Mutations in a nanobody modelled against chloroplast 30S ribosomal protein 3

The target was chloroplastic 30S ribosomal protein 3 from Cyanidiaceae, possibly a single domain of it: MKLKLKTVSSAHLLAIAVDQMLTATVFMPVTCYYFWPRTDAWNLLKTELESKVWIPISQRKQLLDEATHVINHWQNHAFLLVITGFLCYSS

The starting binder was a nanobody of 125 residues: QVQLVESGGGSVQAGGSLRLSCVASGDISRLNDLGWFRQAPGKEREGVAALIRSEGSTYYADSVKGRFTVSLDNAKNTVYLQMNSLKPEDTALYYCAARPRFSPGYSGRTDPYYWGQGTQVTVSA

Predicted structure:
């Protein structure tokens, strides 16, 4: 059984879901998409993965570690777009 | 909580130089996106320079590239902006900004940017 993150990103939005890879080209959804910068996105993704007791603990940990790297990469990229003038920052 | 305090602003003639400092204090070990923004009266706040600590990389707005240099002194927890060849267009209130790395074990949330109060830079013709 192989689980993989599926990600879609832009300067303003990051979407993460988990799929099961059945073959090299066929994937089945395991979770819904969760969206950043929503403040509840991490906890909702984590909770959904934890609720799926058939996912081995080690594989869940690996997926959440990968998601952490994706979130940080997205944050750095969004910051750079603000600095270079592609994006107005409105904090 | 993180606090940022800017200093080094002032008045200078065109062609001059200034070095801005931003001292970070508080829970600073996670800070990663570090940068300078500016806002002139009647204009929107704009990015000037960035340093991504985890990458060791620096980035600049086109309008300041080649004239400004951002750097970090880790021992002093201070971010610098060296501003050379200043122009009247560089007149603005300059803000230091910082953002921690996302850490799921800490809060499970992406942190907002932390901002200083700003330091004024005025460049006369």
């Amino acid at each position: 059984m192989k689980l993989k993150l599926k990600t879609v990103s832009s300067a303003h939005l990051l979407a993460i879901a988990v799929d099961q890879m059945l073959t090299a080209t066929v994937f089945m959804p395991v979770t819904c998409y969760y969206f950043w910068p929503r403040t509840d996105a991490w906890n909702l993704l984590k909770t959904e993965l934890e609720s799926k007791v058939w996912i081995p603990i080690s594989q869940r940990k690996q997926l959440l570690d990968e998601a952490t790297h994706v979130i940080n990469h997205w944050q750095n990229h969004a910051f750079l777009l603000v600095i270079t003038g592609f994006l107005c920052y409105s904090s | 909580q993180v606090q940022l305090v800017e200093s080094g602003g002032g008045s200078v003639q065109a062609g001059g130089s200034l070095r801005l400092s931003c001292v970070a204090s508080g829970d600073i070990s996670r800070l990663n996106d570090l940068g300078w923004f500016r806002q002139a009266p009647g204009k929107e706040r704009e990015g000037v320079a960035a340093l991504i600590r985890s990458e060791g990389s620096t980035y600049y707005a086109d309008s300041v590239k080649g004239r400004f240099t951002v750097s970090l002194d880790n021992a002093k927890n201070t971010v610098y902006l060296q501003m050379n060849s200043l122009k009247p267009e560089d007149t603005a209130l300059y803000y230091c900004a910082a953002r921690p790395r996302f850490s799921p074990g800490y809060s499970g949330r992406t942190d907002p940017y932390y901002w200083g109060q700003g330091t004024q830079v005025t460049v006369s013709a």

The target site was largely helical, taking in Trp42 and the stretch from Thr68 to Ile83, with Trp36 on a strand and His12, Pro37 and Thr39 in loops. Residues were numbered sequentially along each chain, without an antibody numbering scheme. All structures were computer models, and all effects on binding were predicted from them rather than measured. Each mutant was made from, and compared with, the best design so far, called the working design. At first this was the starting nanobody, which could not be placed reliably on the target.

The first mutant had threonine in place of Ser54 in CDR2, and predicted affinity hardly changed. The mutation added only a methyl group, and the nanobody's position remained uncertain.

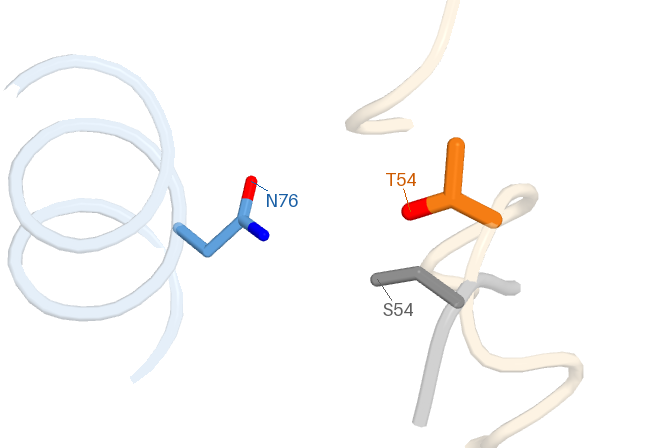
Threonine in place of Ser54 near the target's Asn76, with the old side chain gray, the new one orange and target residues blue. The close-ups each come from a single predicted structure, whose polar contacts are dashed; the discussion ignores those that don't recur across predictions.

With leucine in place of Asp33 in CDR1 and asparagine in place of Phe102 in CDR3, predicted affinity fell. One mutation removed a charge and the other an aromatic ring, but neither design had a dependable pose from which to read the cause.

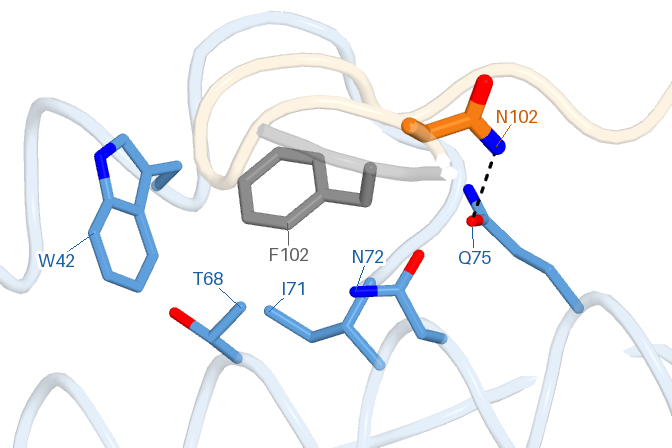
Asparagine in place of Phe102, with the target's Trp42, Thr68, Ile71, Asn72 and Gln75.

Arginine in place of Leu34 in CDR1, isoleucine in place of Tyr59 in CDR2 and leucine in place of Phe102 together lowered predicted affinity. Leucine kept position 102 hydrophobic, but the binding mode stayed unresolved and no mutation could be singled out.

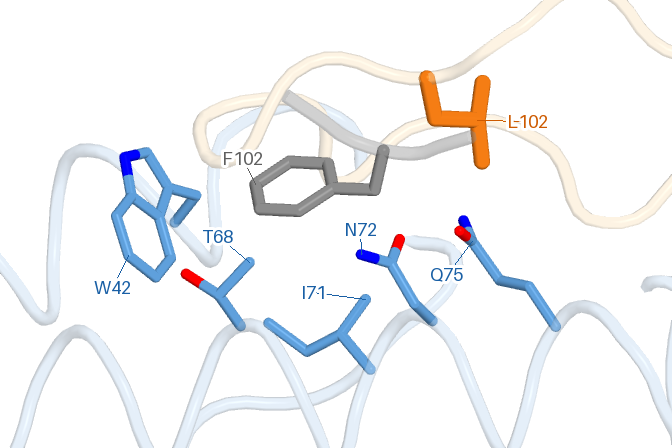
Leucine in place of Phe102, with the target's Trp42, Thr68, Ile71, Asn72 and Gln75.

Glutamine in place of both Phe102 and Arg109 in CDR3 also brought predicted affinity down. The loop gave up a ring and a positive charge for neutral amides, again with no trustworthy contacts to explain the result.

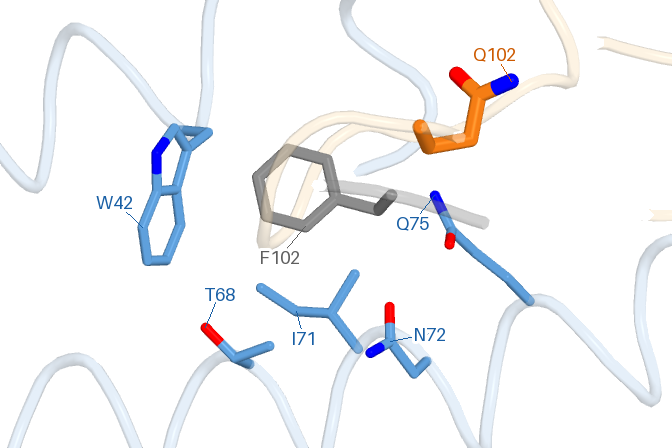
Glutamine in place of Phe102, with the target's Trp42, Thr68, Ile71, Asn72 and Gln75.

Another mutant combined methionine in place of Ala50 in CDR2 with threonine in place of Arg109 and valine in place of Tyr113 in CDR3. Predicted affinity fell. One side chain grew and two shrank, but an uncertain pose left their effects unclear. None of the mutations so far was kept.

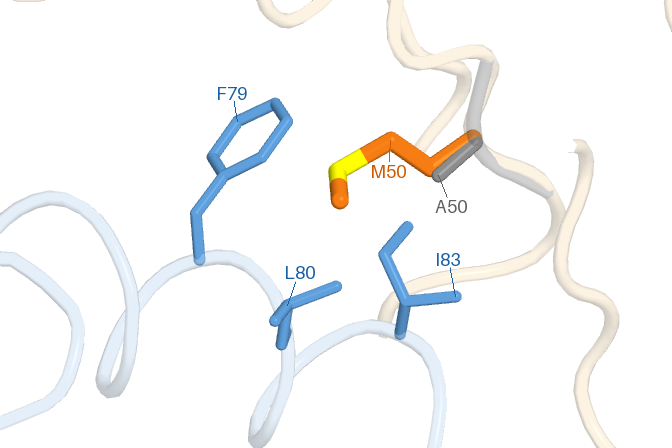
Methionine in place of Ala50 near the target's Phe79, Leu80 and Ile83, with the old binder laid onto the new pose.

With isoleucine in place of Thr110 and aspartate in place of Pro112, both in CDR3, predicted affinity rose. The nanobody now took a defined position. Ile110 lay against the target's Trp36, Pro37 and Trp74, and its backbone hydrogen-bonded to the target's Gln75, while Asp112 made no lasting contact. A hydrocarbon side chain plausibly suited those nonpolar rings better than threonine, although the mutations were not tested separately. This mutant became the working design.

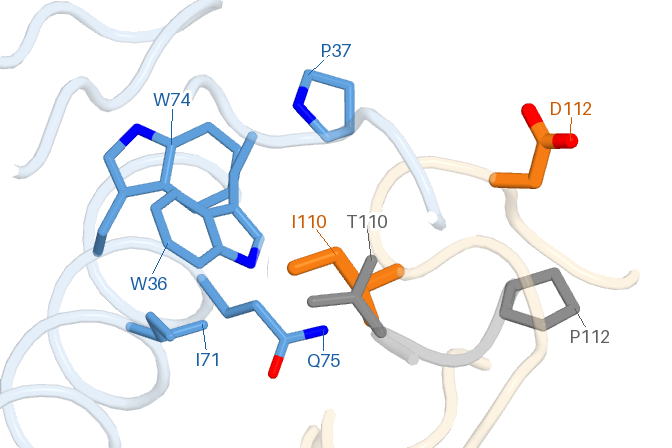
Isoleucine in place of Thr110 and aspartate in place of Pro112, with the target's Trp36, Pro37, Ile71, Trp74 and Gln75.

Phenylalanine in place of Gly35 in CDR1 and alanine in place of Gly108 in CDR3 made predicted affinity fall sharply. The glycines had only grazed the target's Phe79 and Thr39, respectively, yet the defined pose was lost. There may have been no room for a side chain at one or both positions, or the backbone may have needed glycine's flexibility.

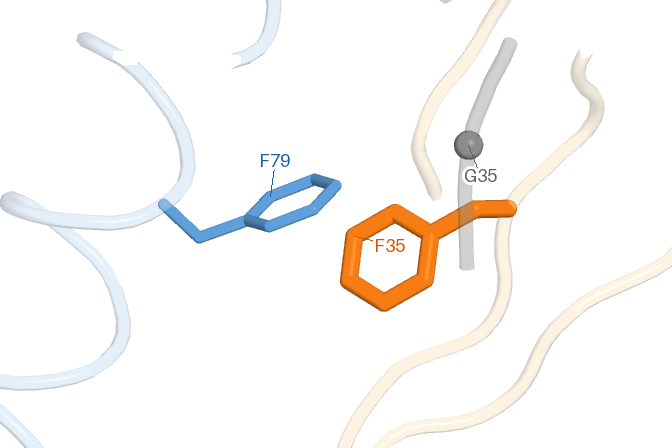
Phenylalanine in place of Gly35, with the target's Phe79.

With tyrosine in place of Ser107 and phenylalanine in place of Tyr113, both in CDR3, predicted affinity dropped. Ser107 had brushed the target's Thr39, and Tyr113 had rested on its Phe79 and Tyr89. The mutant could no longer be placed reliably, so added bulk at 107 could not be distinguished from the missing hydroxyl at 113.

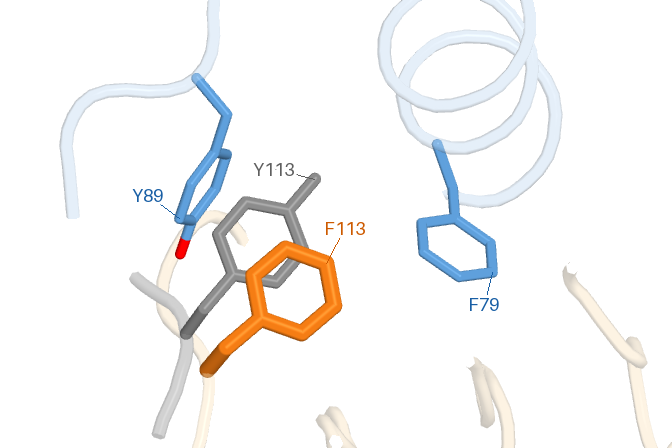
Phenylalanine in place of Tyr113, with the target's Phe79 and Tyr89.

Glycine in place of Tyr59 left predicted affinity about the same. The tyrosine had leaned on the target's Leu80, whereas glycine only skimmed Leu80 and Ile83. The binder's Ile52 gained contact with the target's Asn76, while its Phe102 lost a backbone hydrogen bond to Gln75 and its Ile110 left Trp36. The ring at 59 appeared dispensable, but the working design was unchanged.

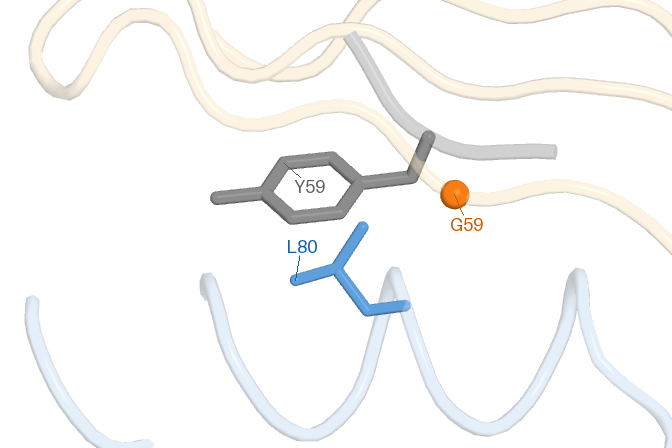
Glycine in place of Tyr59, with the target's Leu80.

Tyrosine in place of Ser103 in CDR3 made little difference to predicted affinity and was not kept. Neither residue touched the target consistently, so the added ring apparently had no partner.

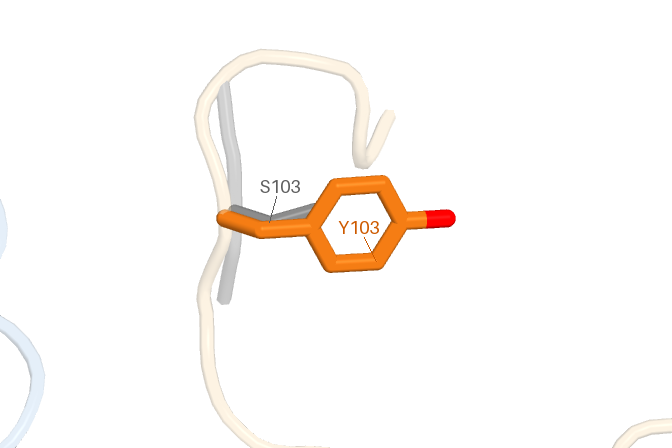
Tyrosine in place of Ser103, with no target residue close enough to be drawn.

Asparagine in place of Asp33 raised predicted affinity. Both side chains lay against the target's Phe79, but asparagine also hydrogen-bonded to its Asn76, which the binder's Ile52 now contacted too. An amide can donate as well as accept hydrogen bonds, and it probably cost less than a charged carboxylate to bury beside an aromatic ring. The mutation entered the working design.

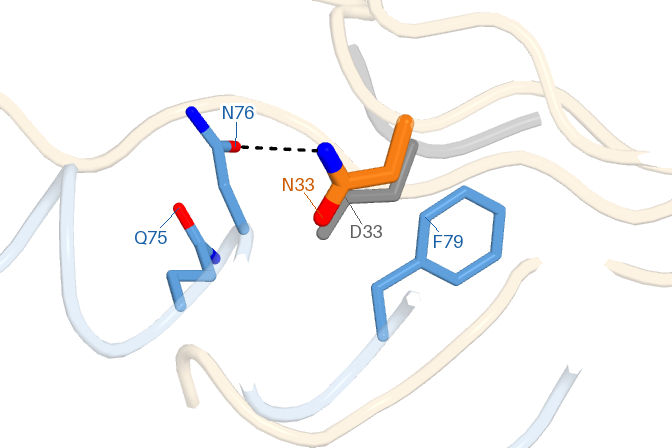
Asparagine in place of Asp33, with the target's Gln75, Asn76 and Phe79.

With asparagine in place of Phe102 as the only mutation, predicted affinity fell steeply. The phenyl ring had nestled against the target's Trp42, Thr68 and Ile71, with its backbone hydrogen-bonded to the target's Asn72 and Gln75. The mutant had no reliable pose. A small polar side chain presumably could not cover this mostly nonpolar patch, which suggested that the ring anchored CDR3.

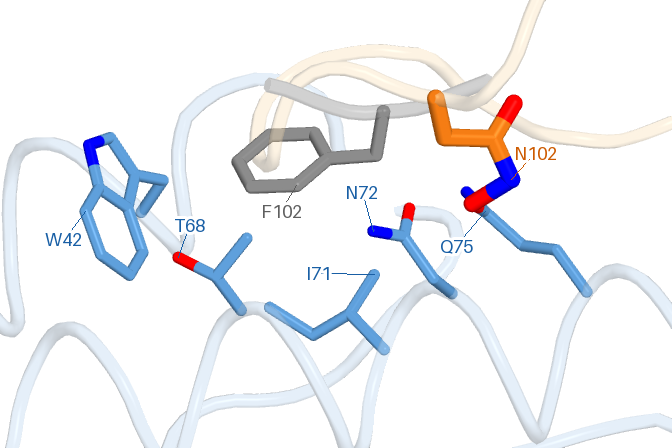
Asparagine in place of Phe102, with the target's Trp42, Thr68, Ile71, Asn72 and Gln75.

The next mutant carried threonine in place of Ser107, proline in place of Arg109 and leucine in place of Asp111, all in CDR3. Predicted affinity rose. Thr107, like serine, just reached the target's Thr39, and Pro109 touched it more lightly than arginine had. Where Asp111 had met only the target's Pro37, leucine also met Trp74. In addition, the binder's Arg101 hydrogen-bonded to the target's Asn72, and Ile110 settled against Gln75. Exchanging a charge for a hydrophobic group beside those rings was a plausible cause, though proline may also have stiffened the loop. All three mutations were carried forward.

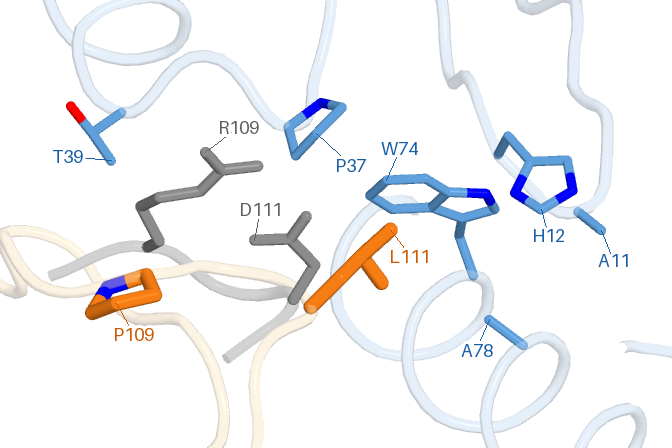
Leucine in place of Asp111 and proline in place of Arg109, with the target's His12, Pro37, Thr39, Trp74 and Ala78.

Arginine in place of Leu34, this time alone, left predicted affinity essentially level. Either residue made only glancing contact with the target's Phe79, which may explain why a charge was tolerated. The binder's Ile110 no longer rested on the target's Gln75, and the mutation was set aside.

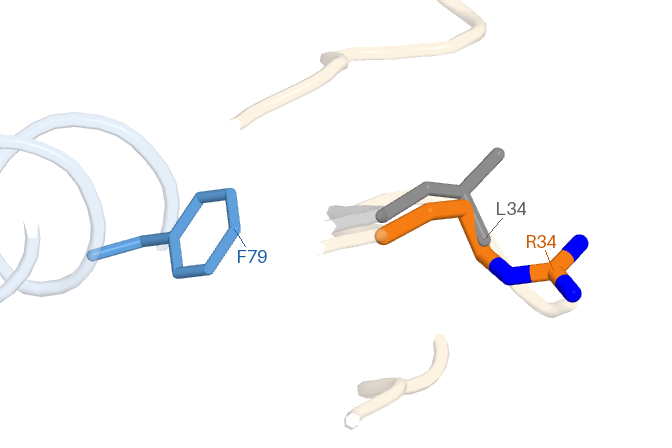
Arginine in place of Leu34, with the target's Phe79.

Serine in place of Ile52 in CDR2, together with asparagine in place of Phe102, caused a large fall in predicted affinity. Ile52 had spanned the target's Asn76, Phe79 and Leu80, whereas serine kept only Asn76, adding a hydrogen bond to it. Asn102 hydrogen-bonded to the target's Asn72 and Gln75 but abandoned Trp42, Thr68 and Ile71. The pose shifted, bringing the binder's Phe37 onto the target's Phe79 and Leu80 and breaking the bond from its Arg99 to the Gln75 backbone. The new polar contacts apparently did not repay the lost nonpolar ones.

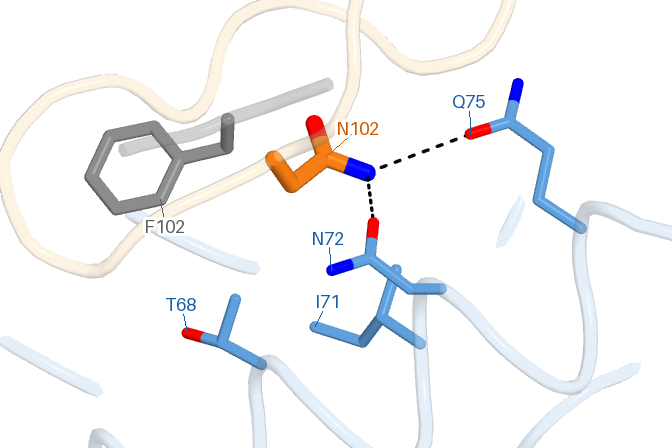
Asparagine in place of Phe102 near the target's Thr68, Ile71, Asn72 and Gln75, with the old binder laid onto the new pose.

With leucine in place of Ile52, lysine in place of Ser103 and isoleucine in place of Tyr113, predicted affinity held roughly steady. Leu52 retained the target's Asn76 and Leu80 but not Phe79, Lys103 lost serine's faint contact with the target's Thr68, and Ile113 lay on Phe79 as tyrosine had. The target's Tyr89 lost a hydrogen bond to the binder's Trp115 but gained contacts with its Phe37 and Arg45. These exchanges may have balanced out, and none was adopted.

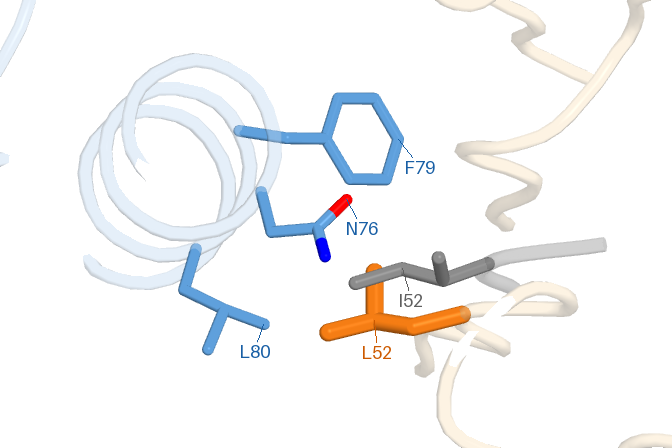
Leucine in place of Ile52, with the target's Asn76, Phe79 and Leu80.

Aspartate in place of Leu34 and tyrosine in place of Leu111 lowered predicted affinity. Position 34 still just grazed the target's Phe79, and Tyr111 reached its His12 as well as Pro37 and Trp74. However, the binder's Arg101 came away from the target's Asn72, losing its hydrogen bond. The larger ring may have displaced CDR3, or the negative charge at 34 may have been unfavorable.

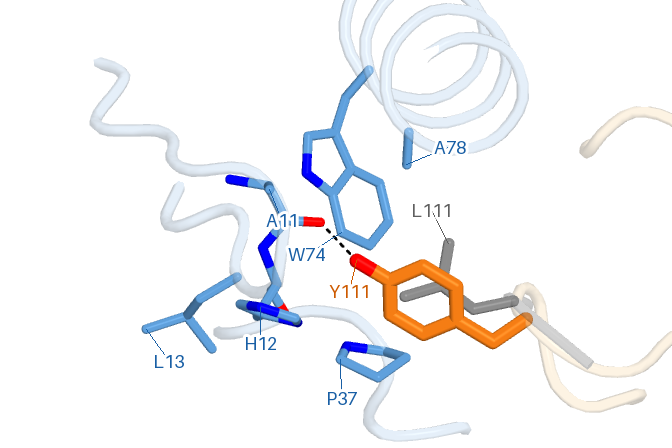
Tyrosine in place of Leu111, with the target's His12, Pro37, Trp74 and Ala78.

A further mutant had alanine in place of Tyr59 and, in CDR3, asparagine in place of Arg99 and isoleucine in place of Phe102. Predicted affinity fell. Ala59 made only light contact around the target's Leu80, and Asn99 lacked arginine's hydrogen bond to the target's Gln75 backbone. Ile102 kept the target's Ile71 but not Trp42 or Thr68, and hydrogen bonds from the binder's Asn33 and Arg101 also disappeared. Since glycine had been tolerated at 59, the shorter CDR3 side chains were the likelier cause.

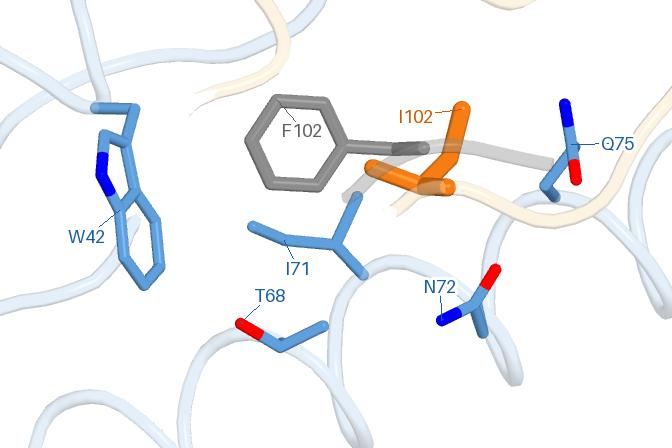
Isoleucine in place of Phe102, with the target's Trp42, Thr68, Ile71, Asn72 and Gln75.

With glutamine in place of Pro100 in CDR3 and isoleucine in place of Tyr113, predicted affinity rose. Position 100 kept its backbone hydrogen bond to the target's Gln75, and position 113 stayed against Phe79. The binder's Arg99 now also lay on Phe79, while its Trp115 parted from the target's Tyr89. Removing proline may have let the loop settle, but the contacts did not clearly explain the gain or divide it between the mutations. Both were kept.

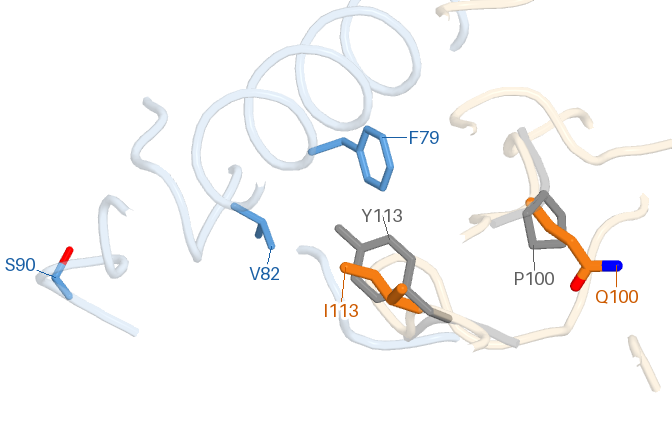
Isoleucine in place of Tyr113 and glutamine in place of Pro100, with the target's Phe79, Val82 and Ser90.

That mutant was the best design overall, with a confidently modelled interface and a predicted affinity far above that of the start. It had acquired Asn33, Gln100, Thr107, Pro109, Ile110, Leu111, Asp112 and Ile113, giving this sequence: QVQLVESGGGSVQAGGSLRLSCVASGDISRLNNLGWFRQAPGKEREGVAALIRSEGSTYYADSVKGRFTVSLDNAKNTVYLQMNSLKPEDTALYYCAARQRFSPGYTGPILDIYWGQGTQVTVSA

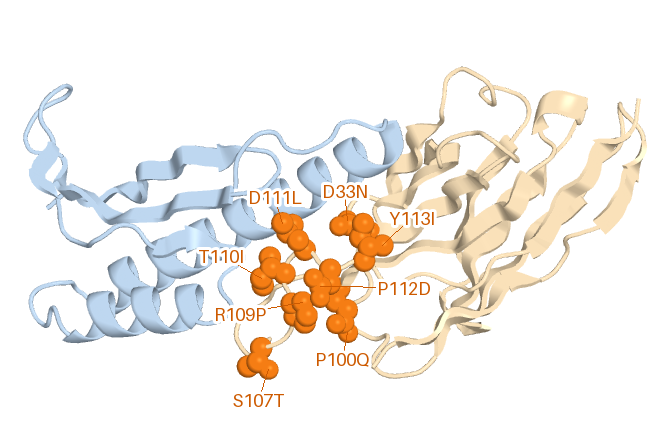
The whole final complex, with the target pale blue, the binder pale orange and the side chains that differ from the start as orange spheres.

Taken together, the predictions favored a binder that covered the target's nonpolar patches and hydrogen-bonded to the amides between them. CDR3 carried much of the interface, with phenylalanine at 102 against the target's Trp42, Thr68 and Ile71, and aliphatic residues at 110 and 111 against its Pro37 and Trp74. The target's surface from Phe79 to Ile83 was met by hydrophobic residues at binder positions 37, 50, 52 and 113. Among polar contacts, the target's Asn76 favored a neutral amide at binder position 33, its Asn72 paired with Arg101, and its Gln75 bonded to Arg99 and the CDR3 backbone.

Single mutations at binder positions 34, 54, 59 and 103 made little predicted difference. The clearest thing to avoid was a small polar residue at 102. With less certainty, because the mutations came in combinations, the predictions also argued against replacing the glycines at 35 and 108, shortening the side chains at 52 and 99, or placing tyrosine at 107 or 111.